# Side-chain chemistry at a minibinder interface with a glycine N-acyltransferase-like protein

A surface that mixes strand backbone, hydrophobic side chains and charges of both signs poses a problem of exchange: whatever a binder covers gives up its contact with water, and polar groups need new partners in return. The surface here belongs to a glycine N-acyltransferase-like protein from Percomorphaceae, possibly a single domain of it. The binder, a 68-residue miniprotein, meets it with a helix and a small sheet.

Target sequence: MRVGKMRFDISHAPILKEVSSNRGINNRCYTAVRLLYLPDSTHLFKPAADSELESRISSLNLSHVDLVNTAWKFGGNKQGYRNIENLISNFPSCCITDGQGQPLSWILVYDYCALGLLYTLPEHRGKGYAKVLVSAMAKRLHSQGYPVYCFIEEENDTSYKLFKNLGFIEEPSYRAAWLEFNF

Starting binder sequence: MRRTRELFLDSEEEVAEVTRETGEEFLDLIEETGLDMIANVVIFRYRDEDGNLKAYVRIVIRPDPSSN

Structure prediction before any mutation:
């Protein structure tokens, strides 16, 4: 039995239900996450200024796939490895390293271009790494003309506060949801 | 195989039509490939310099690696 999963604008649920109904395909809808984004107005963006940390930013490479996969909440397996390998190979990433080049903190972009996989090793938390990484990635994407956004689970207050403090805003009328199609 | 679309649209009617087309394409791909699939349809609505509502739409469809 085959399964399709689509993240979509919940206001379009009637459209997608009609599409599946016309084919006799069952579906279930889940409410998933908040959407936070940077407005196109640059004066609302509050970049985290720290020139010492900014000088330590580099990109992830393929030698870092195992580390990132192991730290990922949904990773630590072969499927996660392939996913992280694809993201690092094909999409922007930023990390802060120690003097030996070992990543201490990082952020990636998912293949649908949302910011994600923001992580700091537990022993290196509280040093402002997350703010600097989000700021650097947002600045990079914004300068290239791309919209800057993320999806945050409703219960993740820490990430919510982090992004809000950097000038991201929540669109309260837009709710992302998942639709599962079961063949 | 991975499909990506990026669109700047001028109306909600266009956004709705793209959503319908994407739904049709998504289900066709699952039937054609026999694979479990994942799609992300991301929509940003904004106002341009003249105050007109616009939309940026990004669509990514790919096999679901967690299932295949």
């Amino acid at each position: 039995m085959r399964v399709g999963k689509m993240r979509f604008d919940i206001s379009h649920a009637p459209i997608l239900k009609e599409v599946s109904s016309n084919r006799g395909i069952n579906n279930r809808c889940y409410t998933a996450v908040r959407l936070l984004y940077l407005p196109d107005s640059t004066h609302l963006f509050k970049p985290a200024a720290d020139s010492e940390l900014e000088s330590r930013i580099s990109s992830l490479n393929l030698s870092h796939v195992d580390l990132v996969n192991t730290a990922w909440k949904f990773g630590g397996n072969k499927q996660g490895y392939r996913n992280i390998e694809n993201l690092i190979s094909n999409f922007p990433s930023c990390c802060i390293t120690d003097g030996q080049g070992q990543p201490l903190s990082w952020i990636l972009v998912y293949d649908y271009c949302a910011l994600g996989l923001l992580y700091t090793l537990p022993e290196h938390r509280g040093k402002g790494y997350a703010k600097v990484l989000v700021s650097a990635m947002a600045k990079r994407l914004h300068s290239q003309g791309y919209p800057v956004y993320c999806f945050i689970e409703e219960e993740n207050d820490t990430s919510y506060k982090l992004f809000k403090n950097l000038g991201f805003i929540e669109e309260p009328s837009y709710r992302a949801a998942w639709l599962e199609f079961n063949f | 195989m991975r499909r990506t679309r990026e669109l700047f649209l001028d109306s909600e009617e266009e956004v709705a039509e793209v959503t319908r087309e994407t739904g049709e394409e998504f289900l066709d791909l699952i039937e054609e490939t026999g694979l479990d699939m994942i799609a992300n349809v991301v929509i940003f609505r904004y106002r341009d310099e003249d105050g007109n509502l616009k939309a940026y739409v990004r669509i990514v469809i790919r096999p679901d690696p967690s299932s295949n």

All structures and binding effects described here, however plausible, are computed rather than measured. Each step mutates the running best, initially the starting binder, and is compared with it.

## The binder's third strand, tail and helix

In the first step, the binder is changed by Arg62→Tyr + Ser66→Ala, with no net effect on predicted binding. Arg62, on the third strand, forms a salt bridge with target Asp111, whereas the tyrosine finds no lasting partner. In the tail, alanine gives up the serine's faint contact with target Gln79. The salt bridge appears dispensable here, and the starting binder stays.

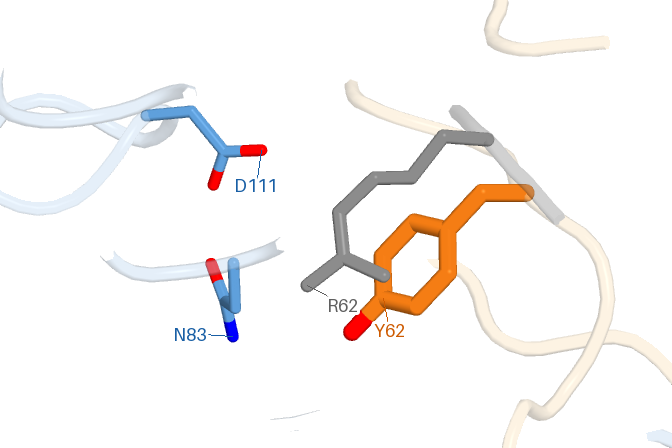
Arg62→Tyr near target Asn83 and Asp111, with the old side chain gray, the new one orange and target residues blue. Only one of the repeated predictions is pictured each time, with dashes for its possible hydrogen bonds; the text follows the consensus of the predictions, so the two can differ.

Against the target, Arg20→Glu + Asp36→Ser + Arg62→Tyr makes for an essentially unchanged binder in the model, and is not kept. On the helix, Glu20 still rests against target Ile15 but loses the salt bridge to target Glu18. In the loop that follows, Ser36 reproduces the aspartate's hydrogen bond to the backbone of target Val3. This time Tyr62 hydrogen-bonds to target Asp111.

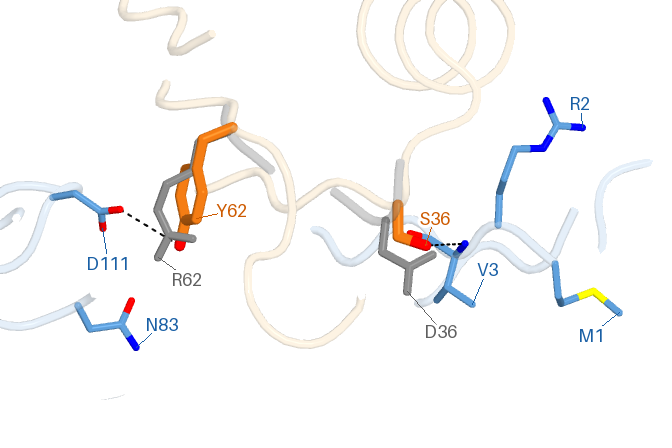
Asp36→Ser and Arg62→Tyr with target Met1, Arg2, Val3, Asn83 and Asp111.

When introduced, Glu24→Ile + Asn68→Glu has no appreciable effect on predicted binding and is set aside. Isoleucine preserves the helix's contact with target Val19 but drops both the salt bridge and the backbone hydrogen bond to target Arg23. Binder Asp28 also pairs with that arginine, which may cushion the loss. The terminal residue has no stable contact in either form.

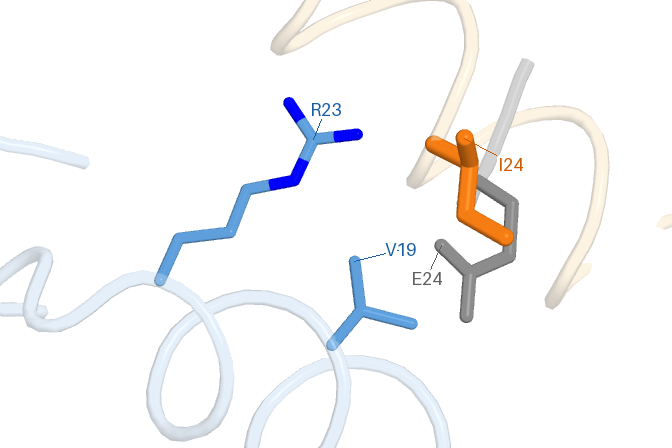
Glu24→Ile beside target Val19 and Arg23.

For Thr19→Val, also on the helix, the computed verdict is neutral. Valine, similar in shape, lies against target His12 and Leu16 as threonine does, but cannot hydrogen-bond to the histidine. Shape seems to matter more than the hydroxyl. Thr19 remains.

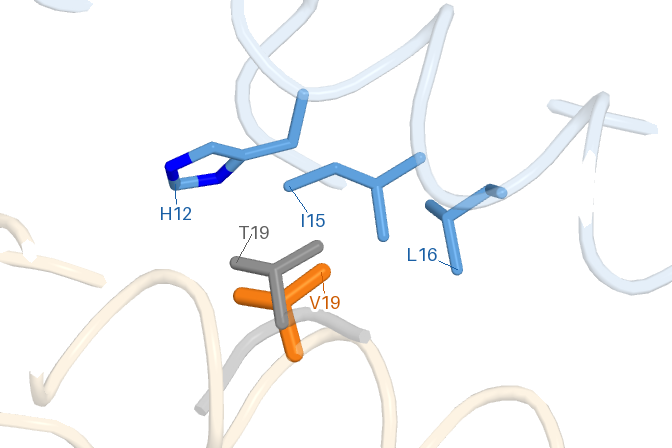
Thr19→Val among target His12, Ile15 and Leu16.

## The binder's sheet and the target's N-terminal segment

The variant Thr4→Glu + Val42→Thr + Arg62→Tyr shows a predicted gain in affinity and becomes the running best. On the second strand, Thr42 trades valine's contact with target Phe151 for one with Leu35, while keeping Tyr149. Tyr62 replaces the salt bridge to target Asp111 with a hydrogen bond, and position 4, on the first strand, has no steady partner before or after. Tyr62 brought no gain in its earlier combinations, but no single mutation can be credited, and the contacts offer no clear explanation.

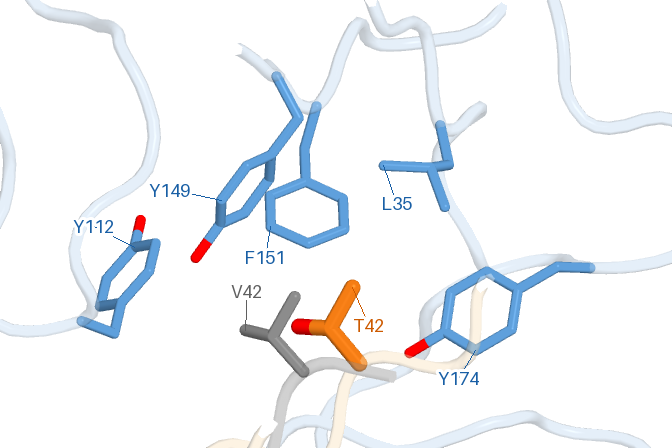
Val42→Thr among target Leu35, Tyr112, Tyr149, Phe151 and Tyr174.

With Asp36→Tyr + Pro65→Gln + Ser66→Asp, modelled binding decreases, and the mutations are discarded. Tyr36 spreads over target Val3, Gly4 and Lys5 but forfeits the hydrogen bond to the Val3 backbone. In the tail, Gln65 only grazes target Asn86, where proline sat firmly, and Asp66 hydrogen-bonds to target Gln79. Removing proline may loosen the tail, though the cause is not isolated.

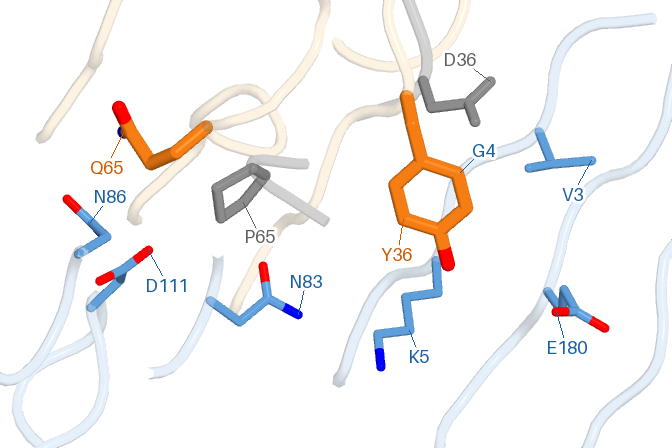
Asp36→Tyr and Pro65→Gln with target Val3, Gly4, Lys5, Asn83 and Asn86.

The binder is next changed by Glu24→Asp + Phe26→Leu + Ala39→Arg. A severe impairment is predicted, and the running best stands. On the helix, Asp24 holds target Arg23 but leaves Val19, and Leu26 retains target Gly4 and Phe181 without the ring's reach to Lys5 and Met6. Ala39, on the second strand, lies against target Met6 and pairs backbone to backbone with Lys5 and Arg7. Arginine bonds to the target's Val3 backbone but loses Met6 and Arg7, and the binder shifts position. A long, charged side chain plausibly cannot fit where the strands meet.

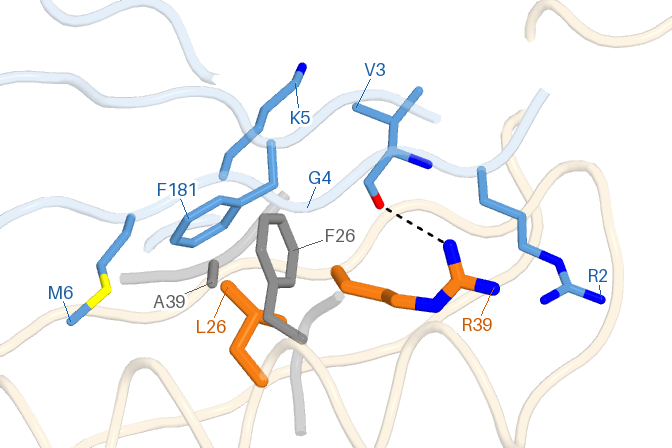
Phe26→Leu and Ala39→Arg along target Arg2 to Met6, with Phe181.

Arg20→Trp + Thr22→Tyr + Ile38→Asp makes for a worse binder by prediction and is dropped. The new helix aromatics add contact, Trp20 with target Val19 and Tyr22 with target Met6, although the salt bridge to target Glu18 goes. On the second strand, Asp38 abandons the isoleucine's partner, target Trp178, and merely brushes Lys5. Since Glu20 was tolerated without that salt bridge, the lost hydrophobic contact is a reasonable suspect.

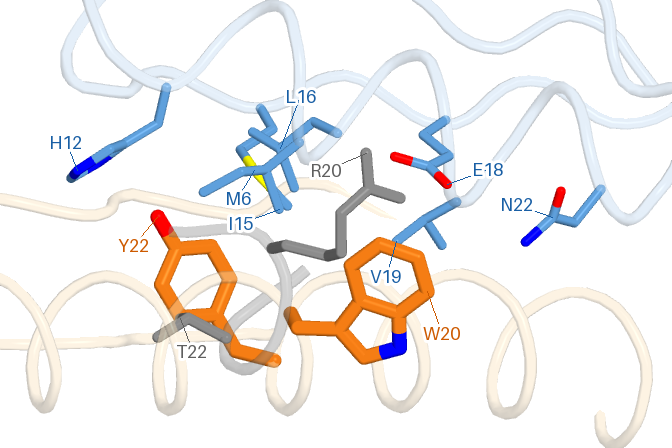
Arg20→Trp and Thr22→Tyr near target Met6, Ile15, Glu18 and Val19.

Introducing Phe44→Leu + Tyr62→Arg impairs computed binding, so neither is adopted. Leu44, on the second strand, keeps target Leu35 and Tyr37 but exchanges Tyr149 for Pro147. Arg62 restores the salt bridge with target Asp111, while the tail loses its contacts with target Gln79 and Asn86. Phenylalanine may suit this aromatic patch better, but the reversion could also contribute.

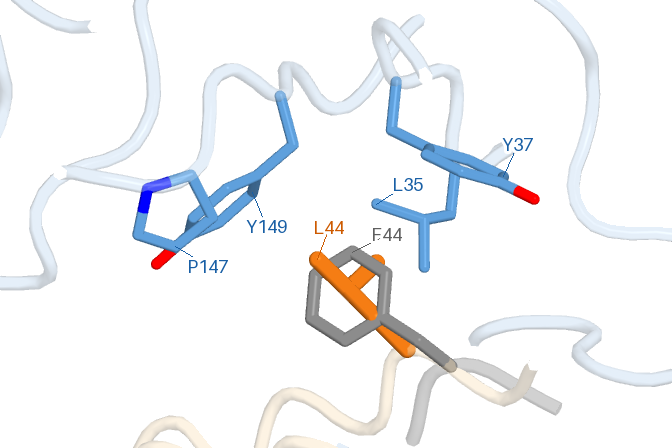
Phe44→Leu among target Leu35, Tyr37, Pro147 and Tyr149.

For Tyr56→Lys + Ser66→Ala, the predicted verdict is a gain, and both are carried forward. On the third strand, a tyrosine that scarcely reaches target Pro147 becomes a lysine that forms a salt bridge with target Asp40. Ala66 stays against target Gln79 and adds a backbone hydrogen bond to Arg82. The new charge pair is an attractive explanation, though neither mutation is tested alone.

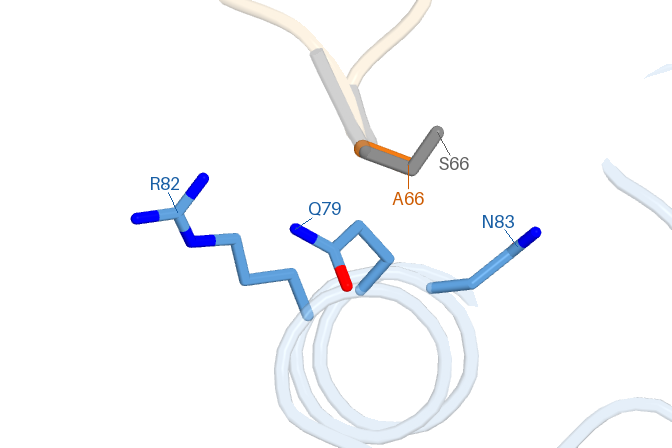
Ser66→Ala beside target Gln79, Arg82 and Asn83.

## The binder's helix and the loop that follows it

The variant Asp36→Ile shows no real change in predicted affinity and is not retained. Isoleucine loses the hydrogen bond to the backbone of target Val3 and only skims target residues 2 to 4. That bond thus seems inessential, and its loss is unlikely by itself to explain the earlier Tyr36 result.

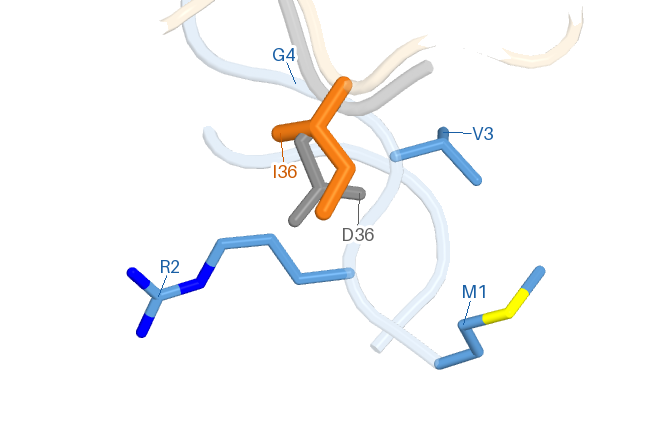
Asp36→Ile beside target Met1, Arg2, Val3 and Gly4.

With Glu24→Asp alone, modelled binding holds level, and glutamate stays. The shorter acid keeps the contact with target Val19 and both bonds to target Arg23. This points to positions 26 and 39 as the source of the earlier severe loss.

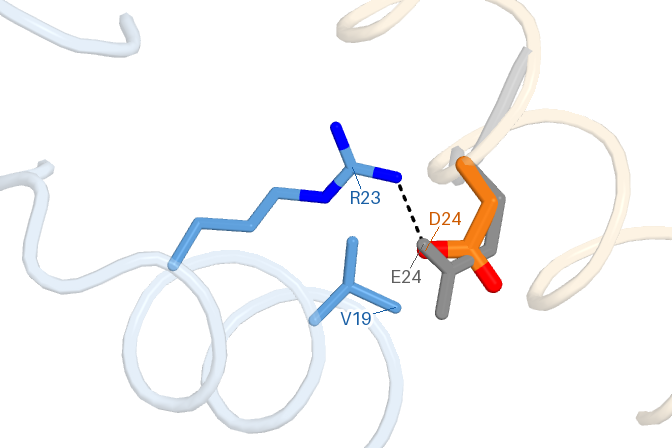
Glu24→Asp beside target Val19 and Arg23.

The binder is then changed by Glu24→Asn, with no net effect predicted, and the running best is unaltered. The amide replaces the salt bridge to target Arg23 with a hydrogen bond and preserves the other contacts. Taken with the isoleucine variant, this suggests that position 24 needs no charge.

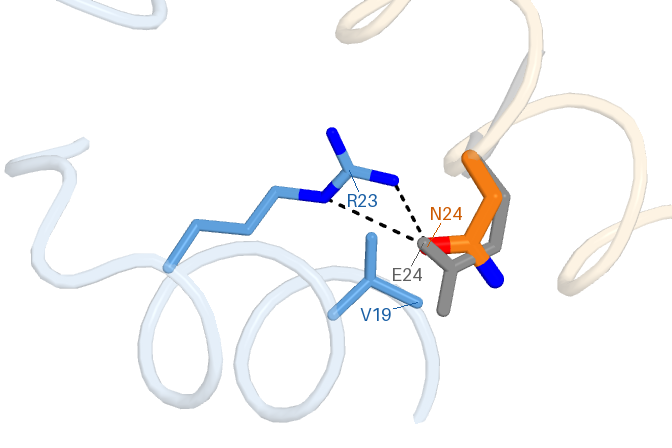
Glu24→Asn beside target Val19 and Arg23.

Phe26→Arg makes for a weaker binder in the model and is rejected. Arginine hydrogen-bonds to the backbone of target Val3 and still meets Phe181, but no longer covers Gly4, Lys5 and Met6. Neighbouring binder Leu27 also loses target Phe181 and Phe183. A flat, nonpolar ring appears to seat the helix in a way that arginine, and perhaps leucine, cannot.

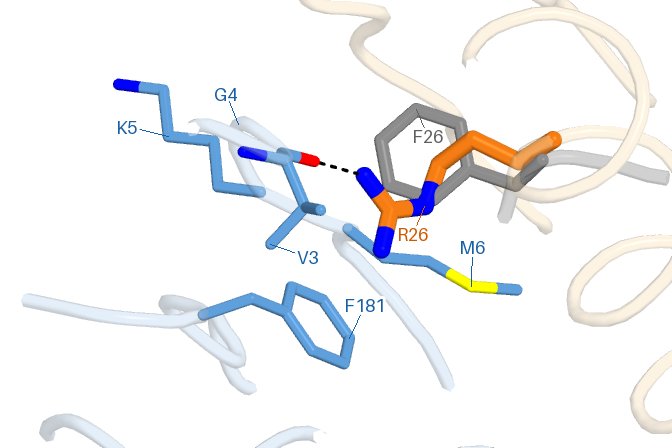
Phe26→Arg among target Val3, Gly4, Lys5, Met6 and Phe181.

## The binder's sheet and helix against the target's aromatic surfaces

When introduced on the third strand, Arg58→Phe improves predicted binding and gives a new running best. In the preceding design, arginine contacts only target Pro147, whereas phenylalanine also reaches Cys113, Tyr146 and Tyr149. Nearby, binder Glu4 and Asn40 gain hydrogen bonds to target Tyr146 and Tyr149, respectively. The ring probably fills this largely nonpolar patch without the cost of burying a charge.

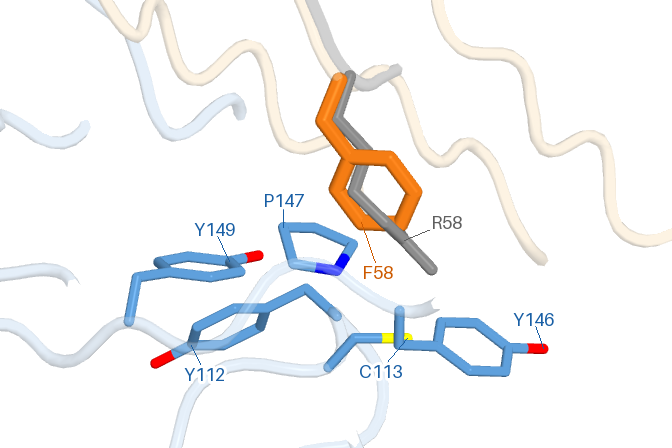
Arg58→Phe among target Tyr112, Cys113, Tyr146, Pro147 and Tyr149.

For Asp28→Gly + Gly34→Ala + Ala39→Asp, the computed verdict is a heavy loss, and none is kept. Gly28 gives up the helix's salt bridge from this position to target Arg23, and Ala34, in the loop, loses a marginal contact with target Arg2. Asp39 forms a salt bridge with that arginine but loses target Met6 and the backbone pairing with Arg7, and the binder again shifts. Both charged replacements of Ala39 accompany the same disruption, suggesting a need for a small, neutral residue, although neither is tested alone.

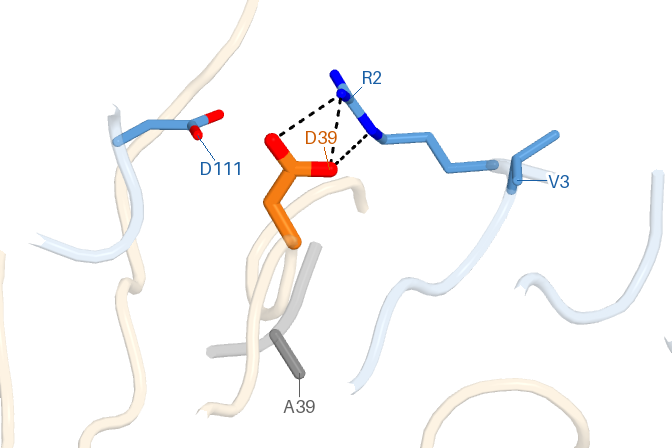
Ala39→Asp with target Arg2, Val3 and Asp111, the old binder superposed on the new pose.

The variant Arg45→Gln + Phe58→Ile + Ala66→Leu shows a large predicted loss in affinity and is abandoned. On the second strand, Gln45 exchanges a salt bridge with target Asp9 and a backbone bond to Tyr37 for hydrogen bonds to Glu171 and Ser173. Ile58 retains only target Pro147, and the hydrogen bonds to target Tyr146 and Tyr149 vanish. Leu66 adds contact with target Arg82 and Asn83, apparently too little to offset losing the ring and the charge pair.

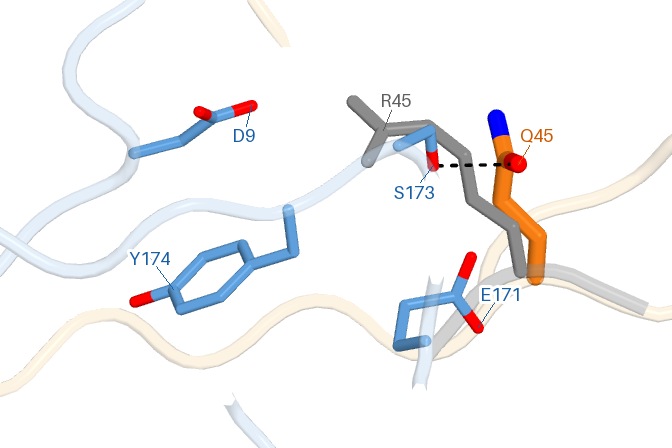
Arg45→Gln among target Asp9, Glu171, Ser173 and Tyr174.

With Thr22→Glu + Leu27→Tyr + Phe58→His, modelled binding decreases, so the running best stands. Glu22, like threonine, hardly reaches target Met6. Tyr27 gains target Ile25 but loses Val19 and Phe181. His58, like isoleucine, holds only target Pro147, and the same neighbouring hydrogen bonds disappear. A smaller, more polar ring seems a poor substitute, though Tyr27 may share the blame.

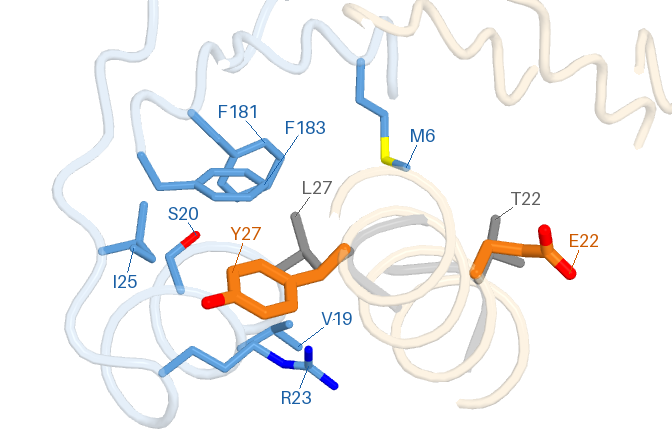
Leu27→Tyr and Thr22→Glu near target Met6, Val19, Arg23, Ile25, Phe181 and Phe183.

## The interface as a whole

The best design carries Thr4→Glu + Val42→Thr + Tyr56→Lys + Arg58→Phe + Arg62→Tyr + Ser66→Ala. It is predicted to bind far better than the starting binder, through a confidently modelled interface.

Final binder sequence: MRRERELFLDSEEEVAEVTRETGEEFLDLIEETGLDMIANVTIFRYRDEDGNLKAKVFIVIYPDPASN

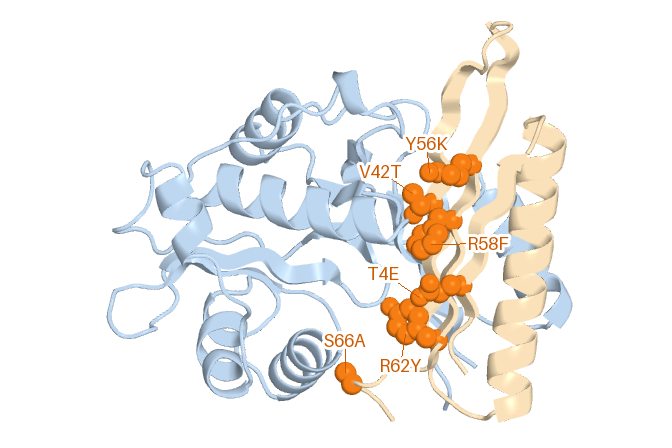
The final complex, with the target pale blue, the binder pale orange and side chains that differ from the start shown as orange spheres.

The predictions favor a binder whose second strand pairs with the target's backbone at Val3, Lys5 and Arg7, with a small residue at binder position 39. They favor phenylalanine at two binder positions, each supported by a single mutation: 26, over target Gly4 to Met6 and Phe181, and 58, against target Cys113, Tyr146, Pro147 and Tyr149.

Evidence from combined mutations also favors keeping the binder's hydrophobic Leu27, Ile38 and Phe44, and its positive charges at 45 and 56, opposite target Asp9 and Asp40. Binder Glu4, Thr42, Tyr62 and Ala66 belong to improved combinations, with their individual shares unknown. Binder positions 19, 24 and 36 tolerate both polar and nonpolar residues.

The changes to avoid, on these predictions, are a charge at binder positions 26, 38 or 39, and smaller or more polar replacements for the interface phenylalanines. A new hydrogen bond or salt bridge is not expected to repay the loss of strand pairing or well-fitted nonpolar contact.